# Nanobody design against Prophage PssSM-02

A phenylalanine, the only one in the target sequence, marks this site on Prophage PssSM-02. It sits on a helical surface among glycines, leucines and acidic residues. The binder is a 123-residue nanobody, numbered sequentially along its chain. All structures here are computed, and the effect of each swap is inferred from a model's assessment of the interface, with nothing measured.

Target: MEDTPLLVSLLKRMNENQLALGAAIEELSNWVEQRGSTEVAQNIRGALDTLDGNEGFITLALASLAAEGRTKK

Starting nanobody: QVQLQESGGGLVQAGGSLRLSCAASERTSRPIAVGWFRQAPGREREFLAQIEWSTGDPYYAESVKDRTTISRDNAKNTVYLEMNNLNADDTGIYFCAAVYRLGRSRPGIPLYWGQGTQVTVSS

Modelled complex:
């Protein structure tokens, strides 16, 4: 697994992309709500809650991978 | 800002057990997930376990899963780590870490660390 540092960097970037998309969608949801589509905005936020739940695990896993070093099994 | 405080460290004999607590100063919000790490002298910080707050679902590092339990108490906003059958290699500073939702996150990890509690295992 000599590619471990590259793999960790890839996962970190993918997580950053996911965070950026979630933030963008939340901004649009807020704008939609301001224009009167409250139910649509609430449905979108419900879906974003799933992303938030997974983000905790992902963040701690990335911290673990960055900190543990890349020793053999 | 969220401040995390570990407690329960100290001197433990080999073969014994530890039970650590991690409490957050902020009571008006819940973390998304909480994890435990440790750092032996001269080594990098090592992941031990984490728990997803909403479900209570735990995840353990393979090296310690047979003797480790992570749990949480919603009412006290507190996470616990129990570890049995301790040996000298378990000596180190134990840290809790918590992930909170920061809304539209900017660059950086929304992760808060405690100051750590020393665990020393004697023969």
């Amino acid at each position: 697994m000599e590619d471990t540092p590259l793999l960790v960097s890839l996962l970190k970037r993918m997580n950053e992309n996911q965070l950026a998309l979630g933030a963008a969608i939340e901004e649009l949801s807020n704008w939609v709500e301001q224009r009167g589509s409250t139910e649509v905005a609430q449905n979108i936020r419900g879906a974003l809650d799933t992303l938030d739940g997974n983000e905790g695990f992902i963040t701690l896993a990335l911290a673990s991978l960055a900190a543990e070093g890349r020793t053999k099994k | 800002q969220v401040q995390l405080q570990e407690s329960g460290g100290g001197l433990v004999q080999a073969g014994g057990s530890l039970r650590l607590s991690c409490a957050a100063s902020e009571r008006t919000s819940r973390p998304i997930a909480v994890g435990w790490f440790r750092q032996a002298p001269g080594r990098e910080r090592e992941f031990l376990a984490q728990i997803e707050w909403s479900t209570g679902d735990p995840y353990y590092a393979e090296s310690v899963k047979d003797r480790t339990t992570i749990s949480r108490d919603n009412a006290k906003n507190t996470v616990y780590l129990e570890m049995n059958n301790l040996n000298a290699d378990d000596t180190g500073i134990y840290f809790c870490a918590a992930v909170y939702r920061l809304g539209r996150s900017r660059p950086g990890i929304p992760l808060y660390w405690g100051q750590g509690t020393q665990v020393t295992v004697s023969s």

At the start, the binder's CDR1 lies over target Gly53 and Gly56, and CDR2 meets target Phe57 and Leu60. CDR3 covers target Thr59 and forms salt bridges from its Arg101 and Arg104 to the acidic patch at target Glu26 and Asp52. Every swap is made in the binder, on the best design so far, called the current lead.

Candidate 1. Leucine goes in place of Ile32 (CDR1), which rests on target Gly53 and Gly56. CDR3 takes leucine in place of Arg106, which has no steady contact, and valine in place of Ile109, which lies against target Thr59. The predicted effect is to improve binding, and this becomes the current lead. Leu32 grazes target Asp52, Glu55 and Gly56, Leu106 brushes target Ala23, and Val109 meets target Glu55. Binder Gln50 gains a hydrogen bond to the backbone of target Phe57. The loops may sit better, but no single swap can be credited.

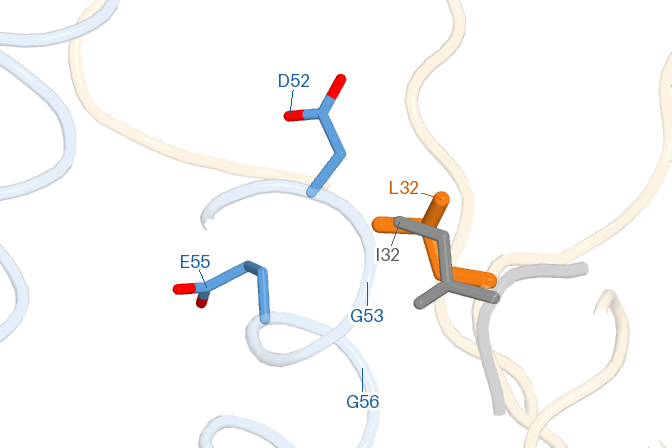
Leucine in place of Ile32 near target Asp52, Gly53, Glu55 and Gly56, with the old side chain gray, the new one orange and target residues blue. In every panel, a dashed line is a polar contact in that particular model; the text goes by what most predictions agree on, which may be fewer bonds.

Candidate 2. The swaps are tyrosine in place of Gly35 (CDR1), aspartate in place of Glu52 (CDR2) and lysine in place of Arg101. The glycine grazes target Leu60, the glutamate rests on target Gly53, and the arginine pairs with target Asp52. In the model, this variant seems to bind far less strongly than the current lead. It finds no reliable pose. A ring may not fit where glycine was, though the three swaps cannot be separated here.

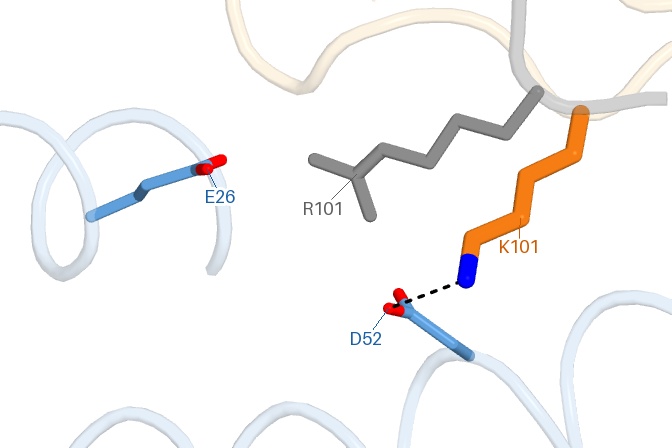
Lysine in place of Arg101, with target Glu26 and Asp52.

Candidate 3. This one has phenylalanine in place of Leu32, arginine in place of Glu52 and aspartate in place of Pro107 (CDR3). The old residues lie, respectively, lightly against target Asp52, Glu55 and Gly56, on target Gly53, and at the edge of target Leu19 and Ala20. The variant shows much poorer predicted binding. No dependable placement emerges. Crowding at position 32, or a charge beside nonpolar target residues at 107, could be responsible.

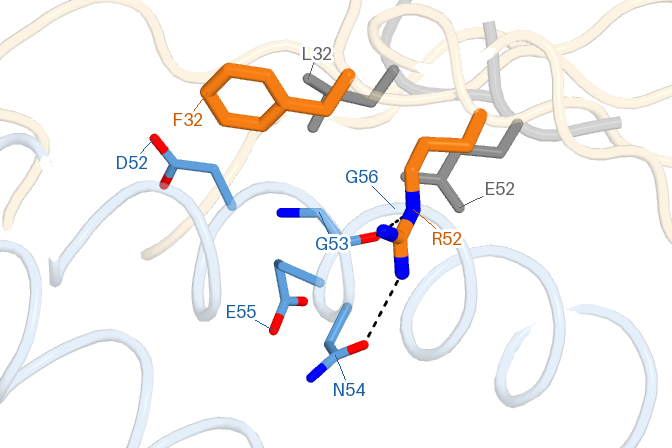
Phenylalanine in place of Leu32 and arginine in place of Glu52, beside target Asp52 through Gly56.

Candidate 4. The only swap is lysine in place of Arg101, the salt-bridge partner of target Asp52. The variant is expected to associate about as readily as the current lead, which stays. Lysine keeps that bridge and also reaches target Glu26. Either positive side chain appears to serve, which points to the other swaps as the trouble in candidate 2.

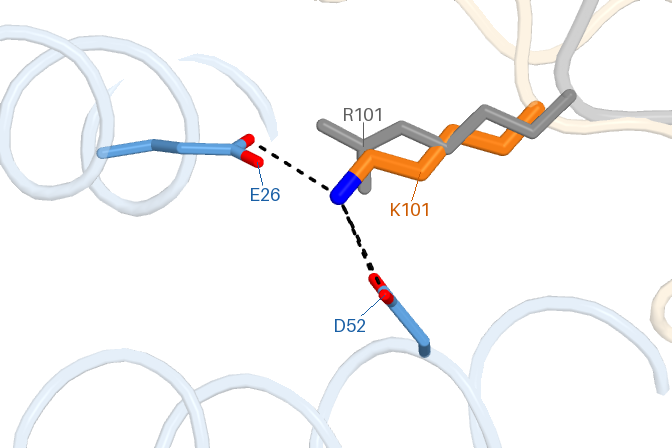
Lysine in place of Arg101 on its own, near target Glu26 and Asp52.

Candidate 5. CDR3 takes glycine in place of Arg101, threonine in place of Gly108 and glutamine in place of Leu111. The arginine bridges to target Asp52, Gly108 skims target Leu19, and the leucine covers target Thr59. The computed effect is a large reduction in binding. The model cannot settle on a pose. Removing a salt bridge while making a nonpolar contact polar is a plausible cause.

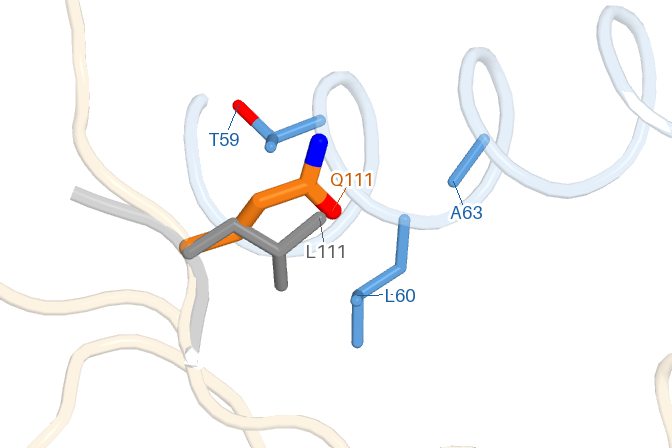
Glutamine in place of Leu111, with target Thr59, Leu60 and Ala63.

Candidate 6. Leucine goes in place of Ala33 (CDR1), which sits against target Gly56. It seems from the prediction that this variant binds far less strongly than the current lead. No convincing complex forms. Glycine lets the binder come right up to the helix backbone, and there is probably no room for leucine.

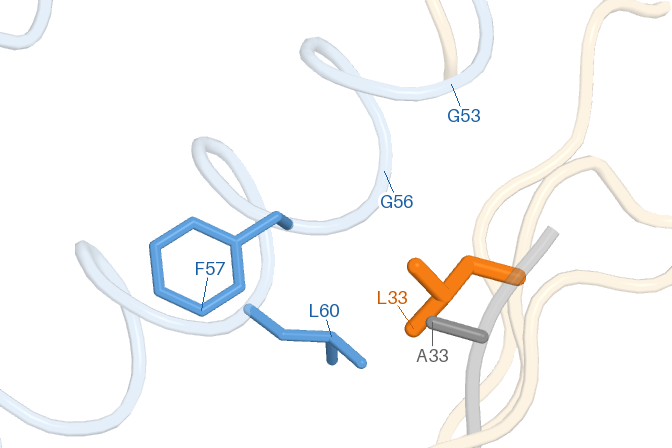
Leucine in place of Ala33, with target Gly53, Gly56, Phe57 and Leu60.

Candidate 7. Phenylalanine goes in place of Tyr59 (CDR2), which leans on target Phe57. The variant shows essentially unchanged predicted binding and is not kept. The ring contact remains, and binder Val109 picks up target Leu19. The tyrosine hydroxyl appears dispensable.

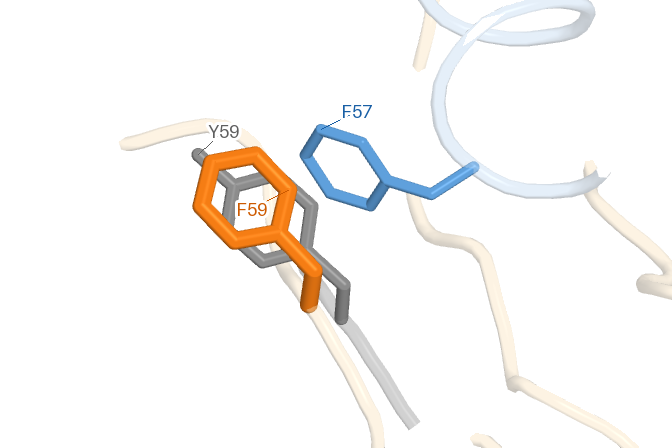
Phenylalanine in place of Tyr59, with target Phe57.

Candidate 8. The swaps are proline in place of Ala33, isoleucine in place of Tyr59 and glutamine in place of Arg101. The old residues contact target Gly56, Phe57 and Asp52, respectively. The variant is expected to associate far less readily than the current lead. Its position on the target is unresolved. It gives up a ring and a charge and constrains the CDR1 backbone, and any of these might matter.

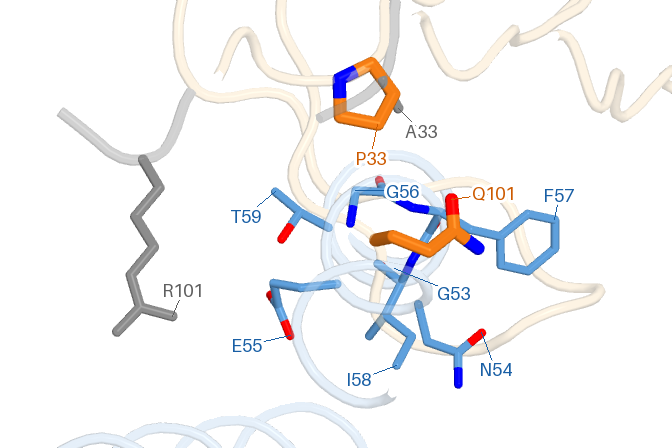
Glutamine in place of Arg101 and proline in place of Ala33, overlaid on the earlier pose with target Gly53 through Thr59.

Candidate 9. Threonine goes in place of Leu111, which covers target Thr59. The swap does essentially nothing to predicted binding, and the current lead stands. Threonine only brushes target Thr59 and Leu60, so close packing here seems optional.

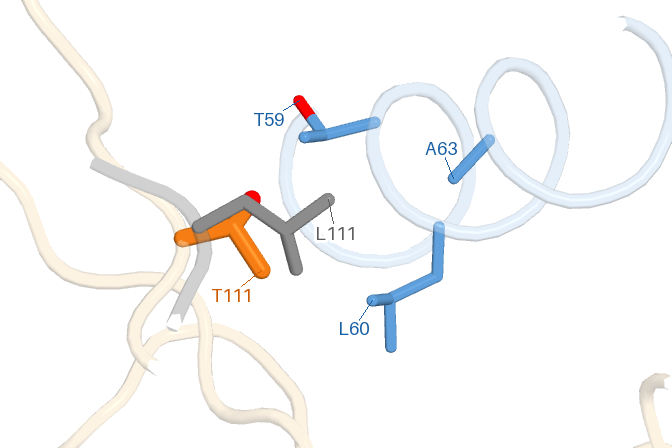
Threonine in place of Leu111, with target Thr59, Leu60 and Ala63.

Candidate 10. This one has leucine in place of Glu52, which rests on target Gly53, and, in CDR3, tyrosine in place of both Ala97 and Val99. The alanine grazes target Leu60, while the valine nestles against target Gly56, Thr59 and Leu60. The modelled variant seems to bind far less strongly than the current lead. It has no reliable pose. The two rings may overfill a closely fitted part of the interface.

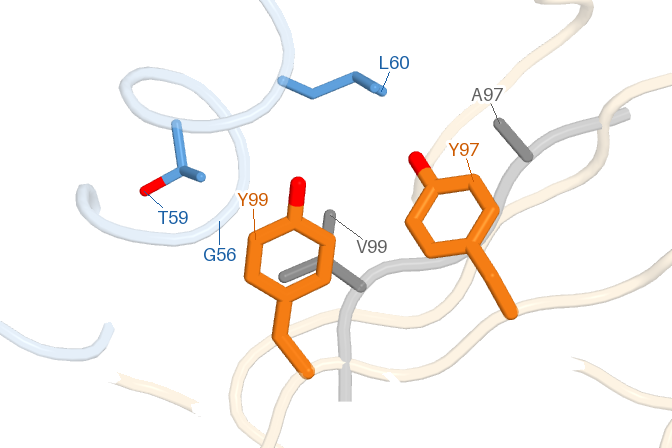
Tyrosine in place of Val99 and Ala97, with target Gly56, Thr59 and Leu60.

Candidate 11. The swaps are methionine in place of Leu32, tyrosine in place of Arg101 and proline in place of Leu111. Leu32 skims target Asp52, Glu55 and Gly56, Arg101 pairs with target Asp52, and Leu111 covers target Thr59. The variant shows poorer predicted binding. Met32 lies on target Glu55 and Gly56, Pro111 on target Thr59 and Leu60, and Tyr101 meets target Asp52 without a salt bridge. Binder Arg104 gains target Gly22, while Val109 leaves target Glu55. The lost charge is a likely contributor, though it is not isolated.

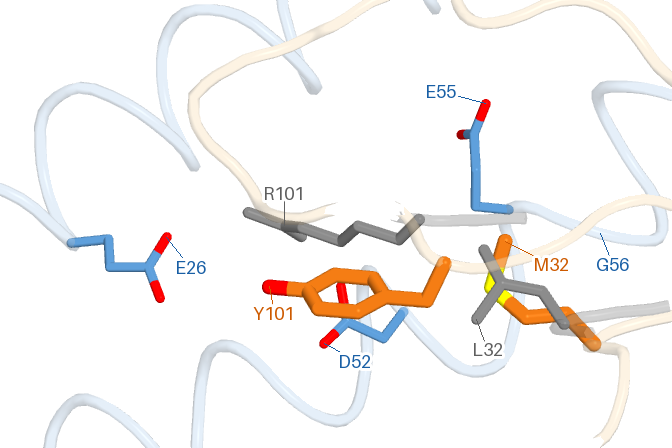
Methionine in place of Leu32 and tyrosine in place of Arg101, with target Glu26, Asp52, Glu55 and Gly56.

Candidate 12. Arginine goes in place of Glu52, which rests on target Gly53. CDR3 takes aspartate in place of Gly103 and asparagine in place of Pro110, neither of which has a steady contact. The variant is expected to associate more readily than the current lead, and replaces it. Arg52 adds a hydrogen bond to the backbone of target Gly53. Asp103 and Asn110 stay clear of the target, yet binder Arg104 gains a bridge to target Asp49, Ser105 meets target Glu27, and Pro107 settles on target Ala20. The charge reversal may suit this acidic surface, or CDR3 may be better shaped. Arginine at 52 alone seems unlikely to explain candidate 3.

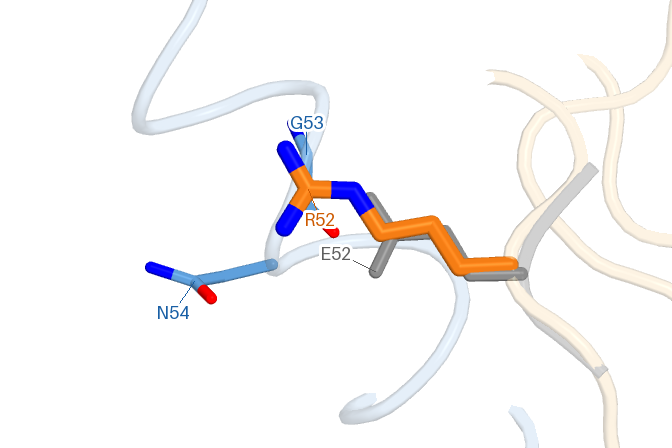
Arginine in place of Glu52, with target Gly53 and Asn54.

Candidate 13. Asparagine goes in place of Leu106, which brushes target Ala23. The computed effect is to reduce binding. Asparagine makes no steady contact, binder Arg104 loses its bridges to target Asp49 and Asp52, and Ser105 leaves target Glu27. Despite its light contact, leucine may help hold the loop in position.

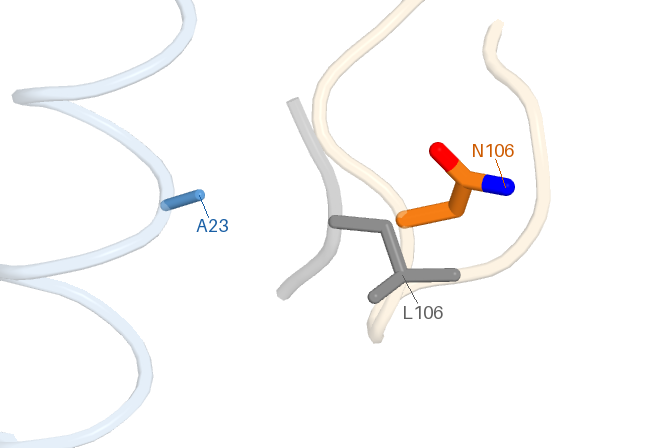
Asparagine in place of Leu106, with target Ala23.

Candidate 14. Threonine goes in place of Gly108, which skims target Leu19. In the model, the variant seems to bind more strongly, and it becomes the current lead. Threonine touches target Leu19 just as lightly, while binder Arg101 and Val109 lose their packing against target Asp52 and Thr59, respectively. The contacts do not explain the gain, though a stiffer loop might.

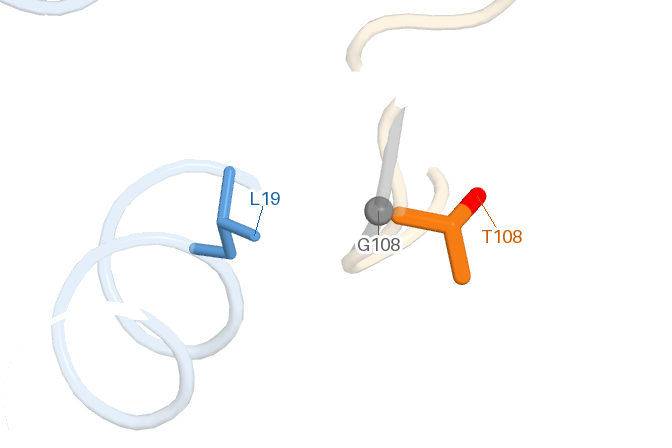
Threonine in place of Gly108, with target Leu19.

Candidate 15. The swaps are tyrosine in place of Leu32, serine in place of Arg104 and tyrosine in place of Leu111. Leu32 now sits against target Asp52, Glu55 and Gly56, and Leu111 against target Thr59. Arg104 bridges to target Glu26, Asp49 and Asp52, lies along target Leu48 and hydrogen-bonds to the backbone of target Arg45. The variant shows much poorer predicted binding. No dependable pose remains. Serine cannot supply the arginine's reach or charge, although the added rings may also interfere.

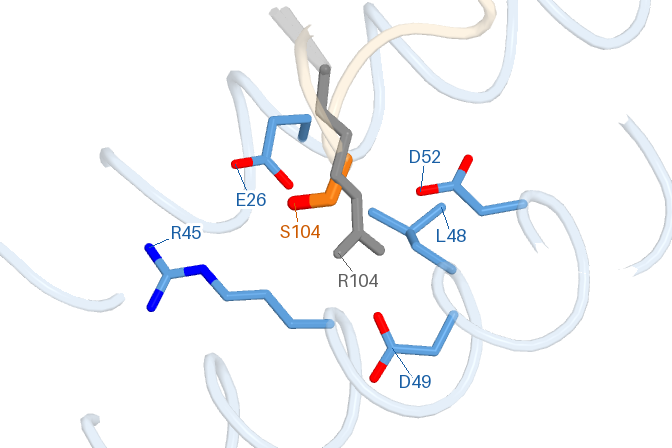
Serine in place of Arg104, overlaid on the earlier pose with target Glu26, Arg45, Leu48, Asp49 and Asp52.

Candidate 16. This one has valine in place of Ala33, phenylalanine in place of Ser105 and asparagine in place of Leu106. The old residues meet target Gly56, Glu27 and, lightly, Ala23. The variant is expected to associate far less readily than the current lead. Val33 touches target Gly56 and Leu60, Phe105 stays on target Glu27, and Asn106 has no steady partner. Binder Arg104 loses target Arg45, Leu48 and Asp49. This echoes candidate 13, and the other swaps may add to the cost.

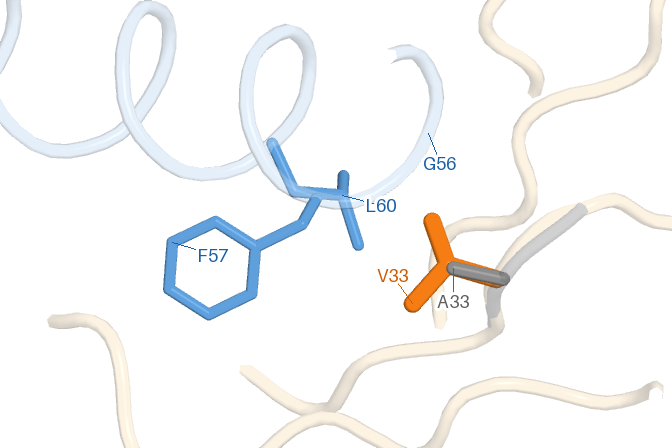
Valine in place of Ala33, with target Gly56, Phe57 and Leu60.

Candidate 17. Tyrosine goes in place of Val109, which lies against target Leu19 and Glu55. The predicted effect is to reduce binding. The ring keeps target Leu19 but trades Glu55 for Thr59, perhaps because it is too large for the valine's spot.

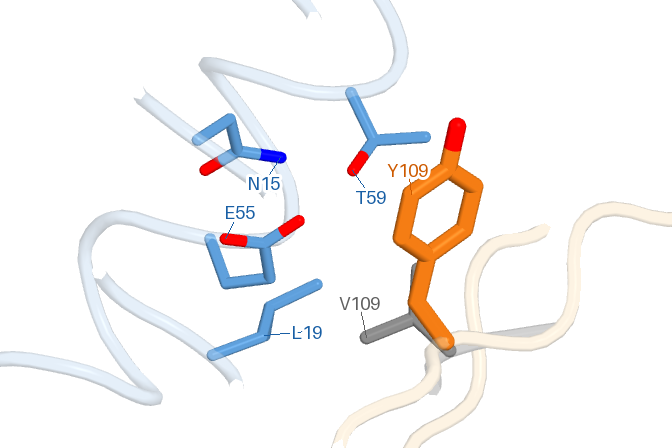
Tyrosine in place of Val109, with target Asn15, Leu19, Glu55 and Thr59.

Candidate 18. The swaps are isoleucine in place of Ala97, lysine in place of Ser105 and tryptophan in place of Pro107. The alanine grazes target Leu60, the serine meets target Glu27, and the proline rests on target Leu19, Ala20 and Ala23. The modelled variant seems to bind far less strongly than the current lead. Ile97 presses on target Leu60, and Lys105 only skims target Ala23. Trp107 spreads from target Leu19 to Leu48 and Asp52 and hydrogen-bonds to target Glu26. Binder Arg101 gains a bridge to target Glu55, but Arg104 loses target Arg45, Leu48 and Asp49. The tryptophan may be displacing that arginine.

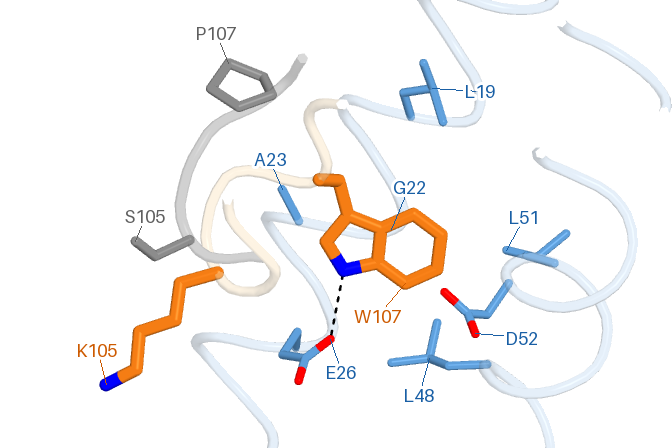
Tryptophan in place of Pro107 and lysine in place of Ser105, with the old binder laid onto the new pose near target Leu19, Ala23, Glu26, Leu48 and Asp52.

The best design overall is candidate 14, which carries the swaps of candidates 1, 12 and 14. It is predicted to bind far better than the start, with moderate confidence in the interface.

Final nanobody: QVQLQESGGGLVQAGGSLRLSCAASERTSRPLAVGWFRQAPGREREFLAQIRWSTGDPYYAESVKDRTTISRDNAKNTVYLEMNNLNADDTGIYFCAAVYRLDRSLPTVNLYWGQGTQVTVSS

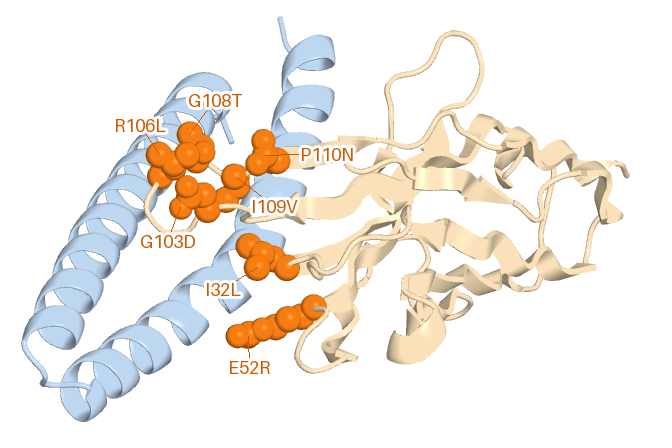
The final complex, with the target pale blue, the binder pale orange and side chains that differ from the start as orange spheres.

The predictions favor positive side chains facing the target's acidic patch: arginine at binder position 104 for target Glu26, Asp49 and Asp52, and arginine or lysine at 101. Arginine at 52 fits over target Gly53, though its benefit is not isolated. Along target Gly56, Thr59 and Leu60, they favor the compact Ala33 and Val99 of the binder. Target Phe57 is served by the binder's Gln50 and an aromatic ring at 59. Near target Leu19 and Ala23, the preferred CDR3 has Leu106, Pro107, Thr108 and Val109, while position 111 accepts leucine or threonine.

The predictions argue against leucine at binder position 33, asparagine at 106 and tyrosine at 109. On the weaker evidence of combined swaps, they also discourage bulk at 35, 97, 99 and 107, loss of charge at 101 or 104, and any change that draws Arg104 away from the acidic patch.